# Replacements in a nanobody directed at ribosomal protein bS20

The target is the bacterial small ribosomal subunit protein bS20.

Target sequence: MPHTKSAWKRLRSSELRRRRNRTTVKGIKLQTREAAEALASGDATKATPAFQATVSKLDKAAARGVIHKNKAARLKSKLAKKLNNLKPKPAEAPKS

Starting nanobody, numbered sequentially along the chain: QVQLQESGGGLVQAGGSLRLSCAKSGRTYVTIYDGWFRQAPGKEREFVAAIWAGSGITNYADSVKGRFTILRDKGMNTAYLQMNSLEPEDTAVYYCAALEFDPDTFDLYNFWGQGTQVTVSS

Computed backbone of the complex, before any changes:
């Protein structure tokens, strides 16, 4: 009987953790779409804050163990490269 | 992935007009910009025009400013190049291009069409 109450506590804690993880992942996806739309404006004054917000959510997710820290670092590096390459000119065509 | 298909090329007399179309199909990404490039025989591929998908801001090569207009139709997922006052020097294979962002992987991809021939006769 006592272990049954302990099993119930673990089940409830696991479900609360799953809910928080789903909310965190959804938040990253929504913020990432907003950052991509800001990038598509061609306006760095919009893109920089949106990317910084995405970095913050990635850091929080990694700190909570929702995503692995190496994944968060890789994604942050990709975002920094995109922001550094935000120019009015498109990428050059490959040479023939 | 994403496939780009140009249409609307052909033969036109100098001073004439053509409209090129670039239809996108396949997986949905977030478009950053759509663009047009061209390659004349014996020359390197060169930039023609681009449009930022979110803002609608445009960029043009100096050689086409005032004559060419890039347009985008979000509902049709299609980009256009309106080419007016065509000159023989505009003769080239025209390629559409798109810079696409994958919000799941954070990758940027350059996609290219197969090209459409535009020939401007004197």
């Amino acid at each position: 009987m006592p272990h049954t109450k302990s099993a119930w506590k673990r089940l409830r804690s696991s479900e609360l953790r799953r809910r928080r993880n789903r909310t965190t992942v959804k938040g990253i996806k929504l913020q990432t779409r907003e950052a991509a739309e800001a990038l598509a404006s061609g306006d760095a004054t919009k893109a920089t804050p949106a990317f910084q917000a995405t970095v913050s959510k990635l850091d929080k997710a990694a700190a909570r163990g929702v995503i692995h820290k190496n994944k968060a670092a890789r994604l942050k590096s990709k975002l920094a490269k995109k922001l550094n390459n935000l120019k009015p000119k498109p990428a050059e065509a490959p040479k023939s | 992935q994403v496939q780009l298909q140009e249409s609307g090329g052909g033969l036109v007399q100098a001073g004439g007009s053509l409209r090129l179309s670039c239809a996108k199909s396949g997986r949905t990404y977030v478009t950053i910009y759509d663009g047009w490039f061209r390659q004349a025989p014996g020359k390197e591929r060169e930039f023609v025009a681009a449009i930022w998908a979110g803002s609608g801001i445009t960029n043009y090569a100096d050689s086409v400013k005032g004559r060419f207009t890039i347009l985008r139709d979000k509902g049709m997922n299609t980009a256009y190049l309106q080419m007016n006052s065509l000159e023989p020097e505009d003769t080239a294979v025209y390629y559409c291009a798109a810079l696409e962002f994958d919000p799941d992987t954070f990758d940027l991809y350059n996609f290219w069409g197969q090209g459409t021939q535009v020939t401007v006769s004197s």

All the structures and binding effects that follow are predicted by computation, and none has been measured.

## 1. G54→P

We begin in the nanobody's CDR2 with G54→P, which scores below the starting sequence, our first reference. Proline restricts a backbone that glycine leaves flexible. Neither version has a reliable placement on the target, however, so no contact explains the drop.

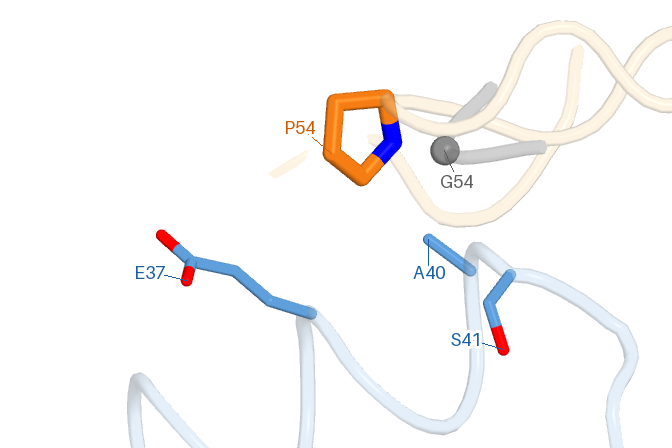
G54→P near target E37, A40 and S41, with the old side chain gray, the new one orange and target residues blue. In every panel, a dashed line is a polar contact in that particular model; the text follows the consensus of the predictions, so the two can differ.

## 2. S55→G

One position along, S55→G is predicted to be roughly neutral. Removing the small polar side chain leaves the binding mode as uncertain as before, and we keep serine.

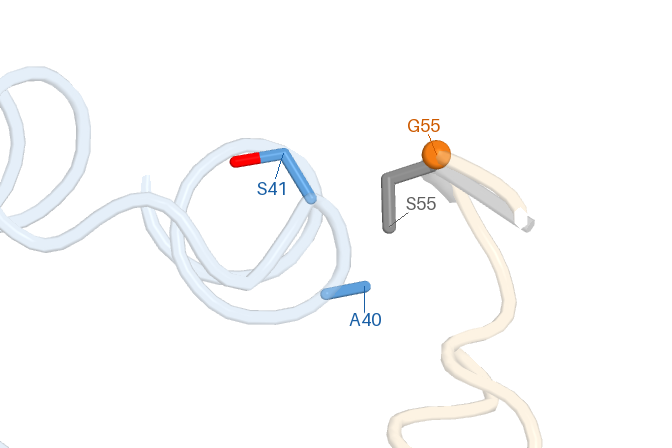
S55→G near target A40 and S41.

## 3. G54→L

The predicted effect of G54→L is negative. Leucine adds hydrophobic bulk to CDR2, but with the complex still poorly defined, we cannot say why that hurts.

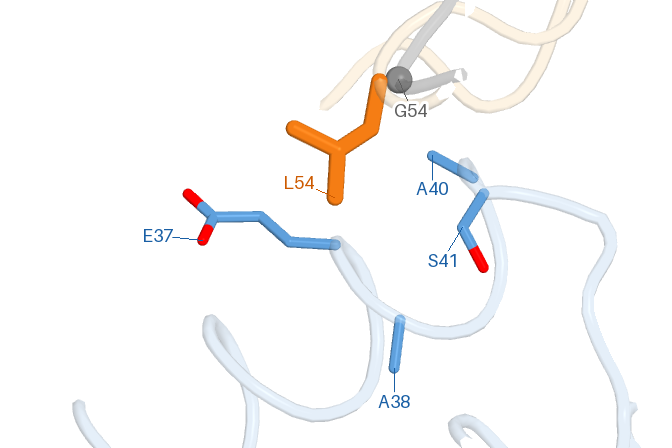
G54→L near target E37, A38, A40 and S41.

## 4. N59→Y

With N59→Y, also in CDR2, the nanobody is predicted to bind more weakly. Exchanging an amide for an aromatic ring produces no dependable arrangement of the two chains to interpret.

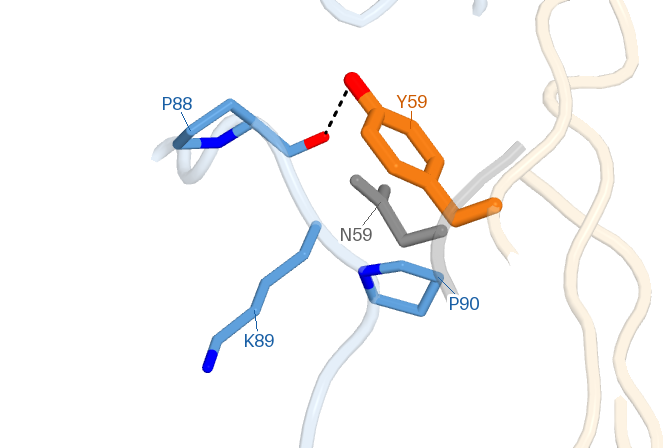
N59→Y near target P88, K89 and P90.

## 5. N110→E

In CDR3, N110→E scores about level with the reference. An acid might seem a natural match for a target rich in lysine and arginine, but this one brings no defined interface and is not retained.

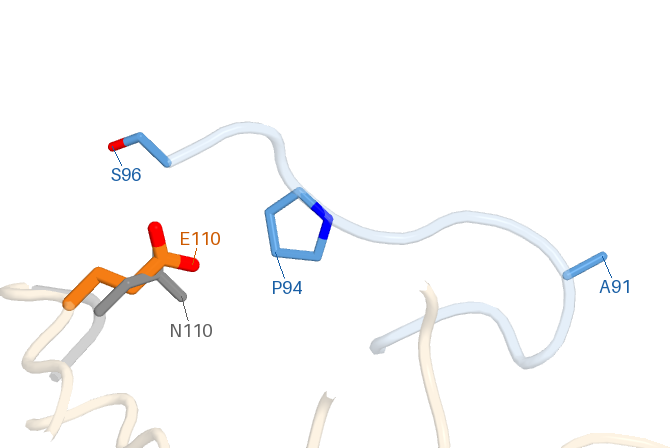
N110→E near target A91, P94 and S96.

## 6. G54→I

G54→I is predicted to be about neutral, and the starting sequence stays the reference. The placement remains unresolved, so we cannot tell why isoleucine is tolerated where its isomer leucine is not.

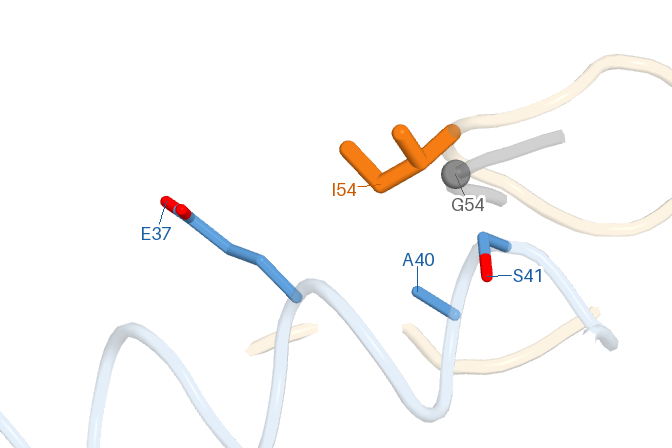
G54→I near target E37, A40 and S41.

## 7. G54→R

G54→R scores above the starting sequence and becomes the reference. Now we have an interface to read. R54 lies against target E37, A40 and S41, forms a salt bridge with E37, and makes a hydrogen bond from its own backbone to that of A40.

Arginine offers a long, flexible side chain with a positive tip. That plausibly suits this acidic spot on the helix better than glycine or the nonpolar alternatives do.

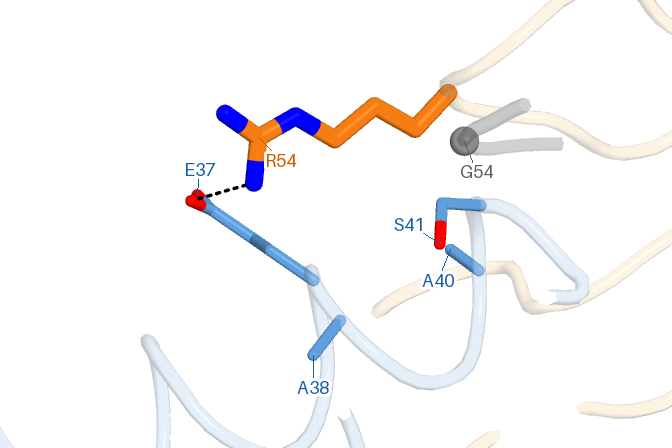
G54→R near target E37, A38, A40 and S41.

## 8. Y33→F

Turning to CDR1, Y33→F is predicted to be deleterious. The reference's Y33 rests on target P88, a familiar pairing of aromatic and proline rings. Phenylalanine keeps the ring, yet the model no longer places the nanobody reliably. This suggests that the hydroxyl matters, although we see no specific hydrogen bond for it.

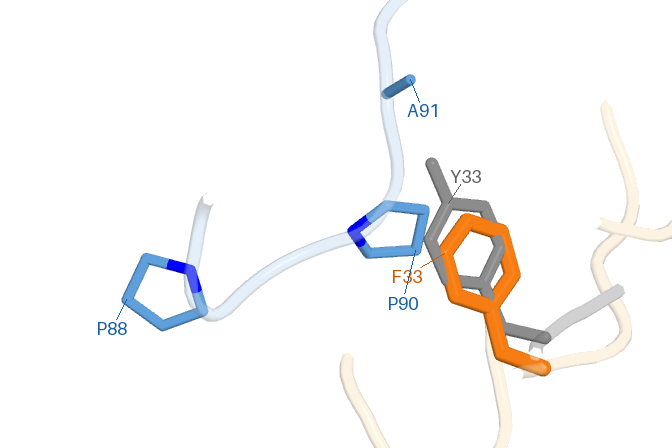
Y33→F near target P88, P90 and A91.

## 9. F101→L

F101→L, in CDR3, scores far below the reference. F101 covers target T32 and A36, small residues a helical turn apart, and with leucine the binding mode becomes uncertain. Both side chains are hydrophobic, so the size or flat shape of the ring is probably what counts.

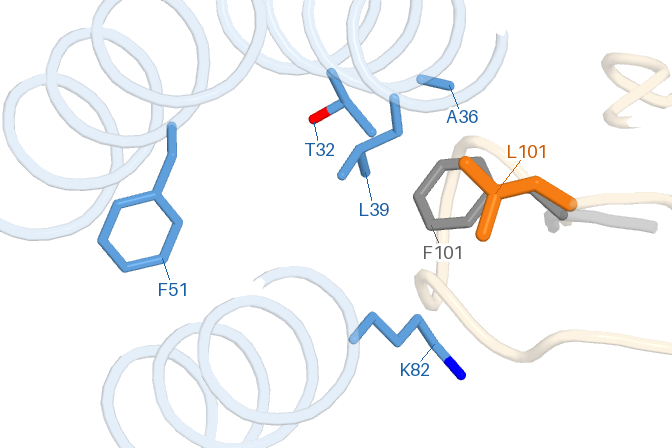
F101→L near target T32, A36, L39, F51 and K82.

## 10. R54→K

R54→K leaves predicted binding essentially unchanged. Lysine keeps the packing and backbone hydrogen bond with target A40, but loses the contacts with E37 and S41, including the salt bridge. Elsewhere, nanobody F37 gains target A93 and nanobody W52 gains target K89, which may compensate.

So that particular salt bridge appears dispensable, and either long, basic side chain can serve. Arginine stays in the reference.

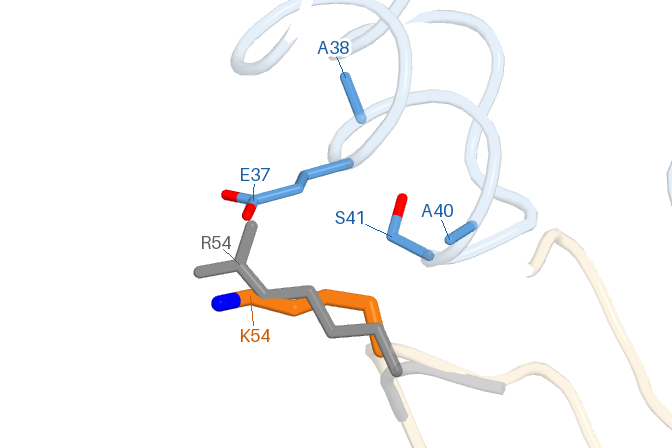
R54→K near target E37, A38, A40 and S41.

## 11. P103→R

The predicted effect of P103→R in CDR3 is negative. The proline only grazes target T32, and with arginine there is no trustworthy placement. Target K29 and R33 flank that threonine, so repulsion between positive charges is one possible reason.

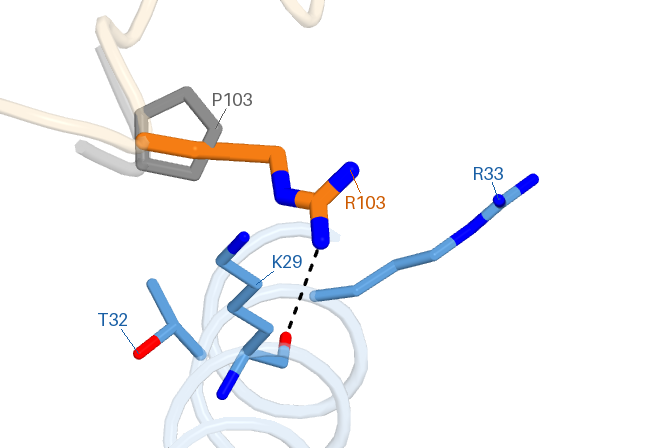
P103→R near target K29, T32 and R33.

## 12. I57→L

Back in CDR2, I57→L is predicted to be neutral. Both isomers just brush target S41, which fits a peripheral position where branching matters little. Nanobody F37 picks up a contact with target A91 without a clear benefit, and we keep isoleucine.

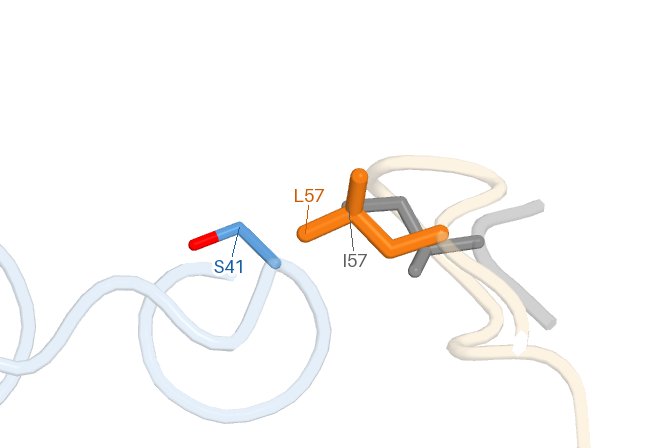
I57→L near target S41.

## 13. N59→L

N59→L scores much the same as the reference. Asparagine has no persistent contact with the target, and leucine makes only a glancing one with P88. That is probably too little buried surface to matter, and the replacement is not kept.

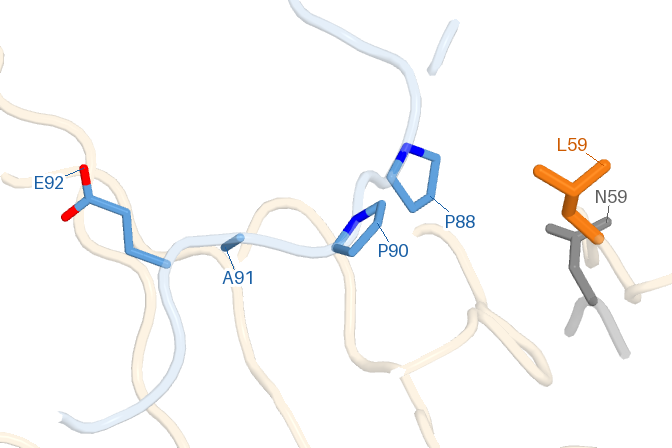
N59→L near target P88, P90, A91 and E92.

## 14. Y33→L

With Y33→L, the design is predicted to bind far more weakly. Where tyrosine leans on target P88, leucine leaves us without a well-defined complex. Losing both ring and hydroxyl costs more than losing the hydroxyl alone, suggesting that each contributes.

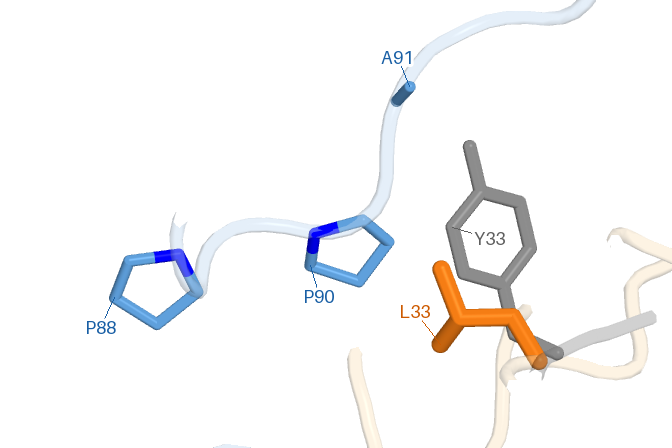
Y33→L near target P88, P90 and A91.

## 15. L108→F

L108→F in CDR3 is predicted to be beneficial, and this design, still carrying R54, becomes the reference. Leucine packs against target K82, while phenylalanine keeps that contact and also reaches target L39. Nearby, nanobody L99 now meets target K82, and nanobody F101 meets target L79.

Remember that lysine has a long hydrocarbon stem beneath its charge. The larger ring probably covers this stem and L39 together, helping CDR3 settle across the helices.

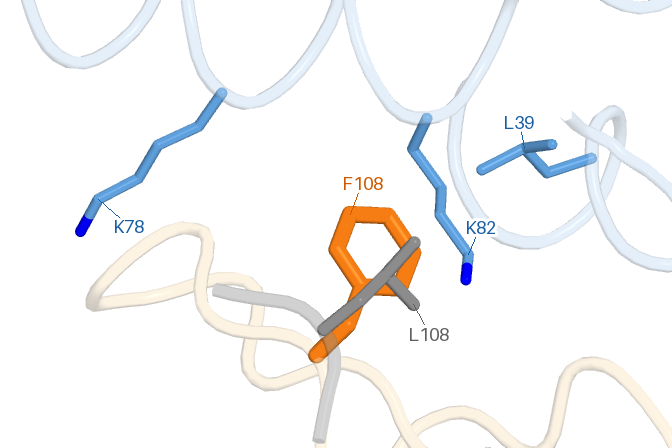
L108→F near target L39, K78 and K82.

## 16. Y33→F

With F108 in place, Y33→F scores below the reference. This time we can see the change: tyrosine's packing against target P88 gives way to a marginal contact with target K89. The preference for tyrosine holds in both backgrounds, perhaps because the hydroxyl helps position the ring.

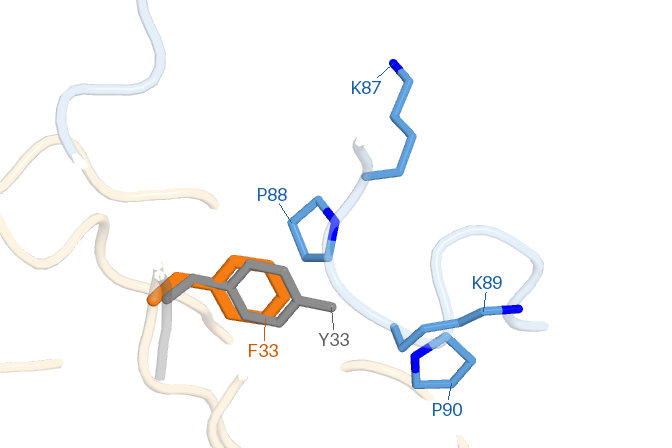
Y33→F near target K87, P88, K89 and P90.

## 17. F108→H

The predicted effect of F108→H is strongly negative. Phenylalanine spans target L39 and K82, whereas histidine yields no reliable binding mode. Its ring is smaller and more polar, so we infer that this site needs hydrophobic surface, which both leucine and phenylalanine supply.

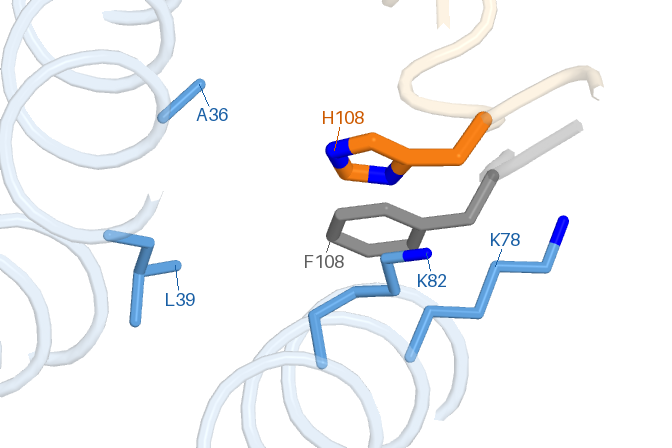
F108→H near target A36, L39, K78 and K82.

## 18. P103→L

P103→L scores far above the reference and takes its place. Proline only skims target T32 and R33, while leucine packs against K29 and T32. It plausibly covers their nonpolar parts without the charge that arginine brings, and removing proline may also free the loop.

The whole nanobody shifts as well. Its I32 trades target L39 for A36, its W52 trades target G42 for E37, its R54 gains target E34, and its V30 leaves target A36. The gain may therefore owe something to this wider rearrangement.

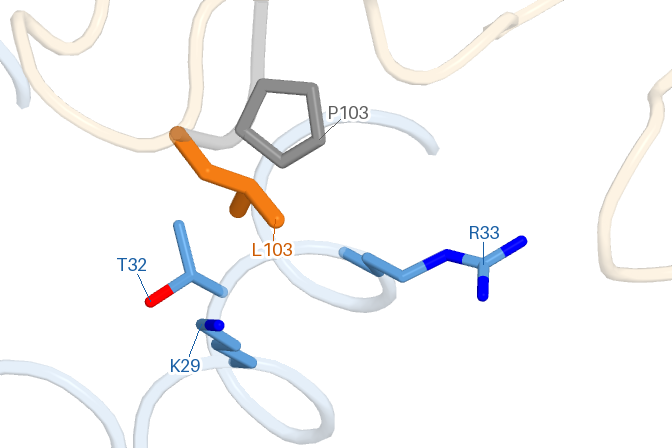
P103→L near target K29, T32 and R33.

## The best design and what bS20 asks of a binder

The best design carries G54→R + P103→L + L108→F. It scores far above the start, although its modelled interface is only moderately certain.

Final sequence: QVQLQESGGGLVQAGGSLRLSCAKSGRTYVTIYDGWFRQAPGKEREFVAAIWARSGITNYADSVKGRFTILRDKGMNTAYLQMNSLEPEDTAVYYCAALEFDLDTFDFYNFWGQGTQVTVSS

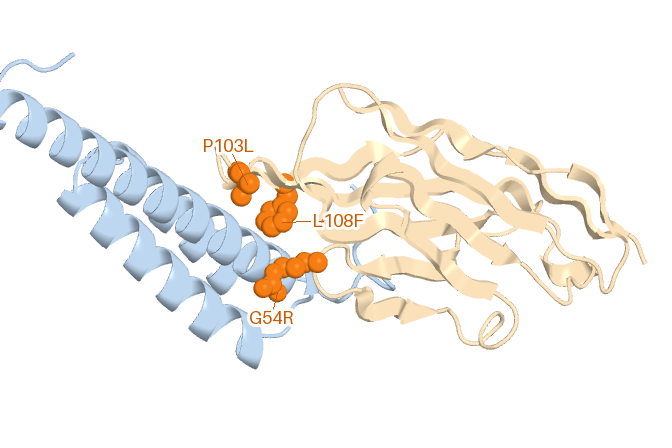
The final complex, with the target pale blue, the nanobody pale orange and side chains that differ from the start as orange spheres.

The predictions favor a hydrophobic CDR3 laid across the target's helices. They prefer phenylalanine at nanobody position 101, over target T32 and A36, and leucine at 103, against target K29 and T32. They also prefer phenylalanine at 108, which finally sits on target A36 and K82. Nanobody F106 adds packing with target T32, L75, K78 and L79, while T105 and D107 engage target K78 through a backbone hydrogen bond and a salt bridge, respectively. These three positions are untested.

In CDR2, the predictions favor a long, basic side chain at 54, where arginine ends up against target R33 and salt-bridged to target E34. In CDR1 they favor tyrosine at 33, which finally meets target P90 and P94. Nanobody F47, A50 and W52, also untested, gather around that same P90 in the target's loop.

The choices to avoid, on these predictions, are leucine at 101, arginine at 103, histidine at 108, and phenylalanine or leucine at 33. In the starting background, so are proline or leucine at 54 and tyrosine at 59. What the models reward is nonpolar cover for the helices, a tyrosine against the proline-containing loop, and positive charge placed beside the target's glutamates.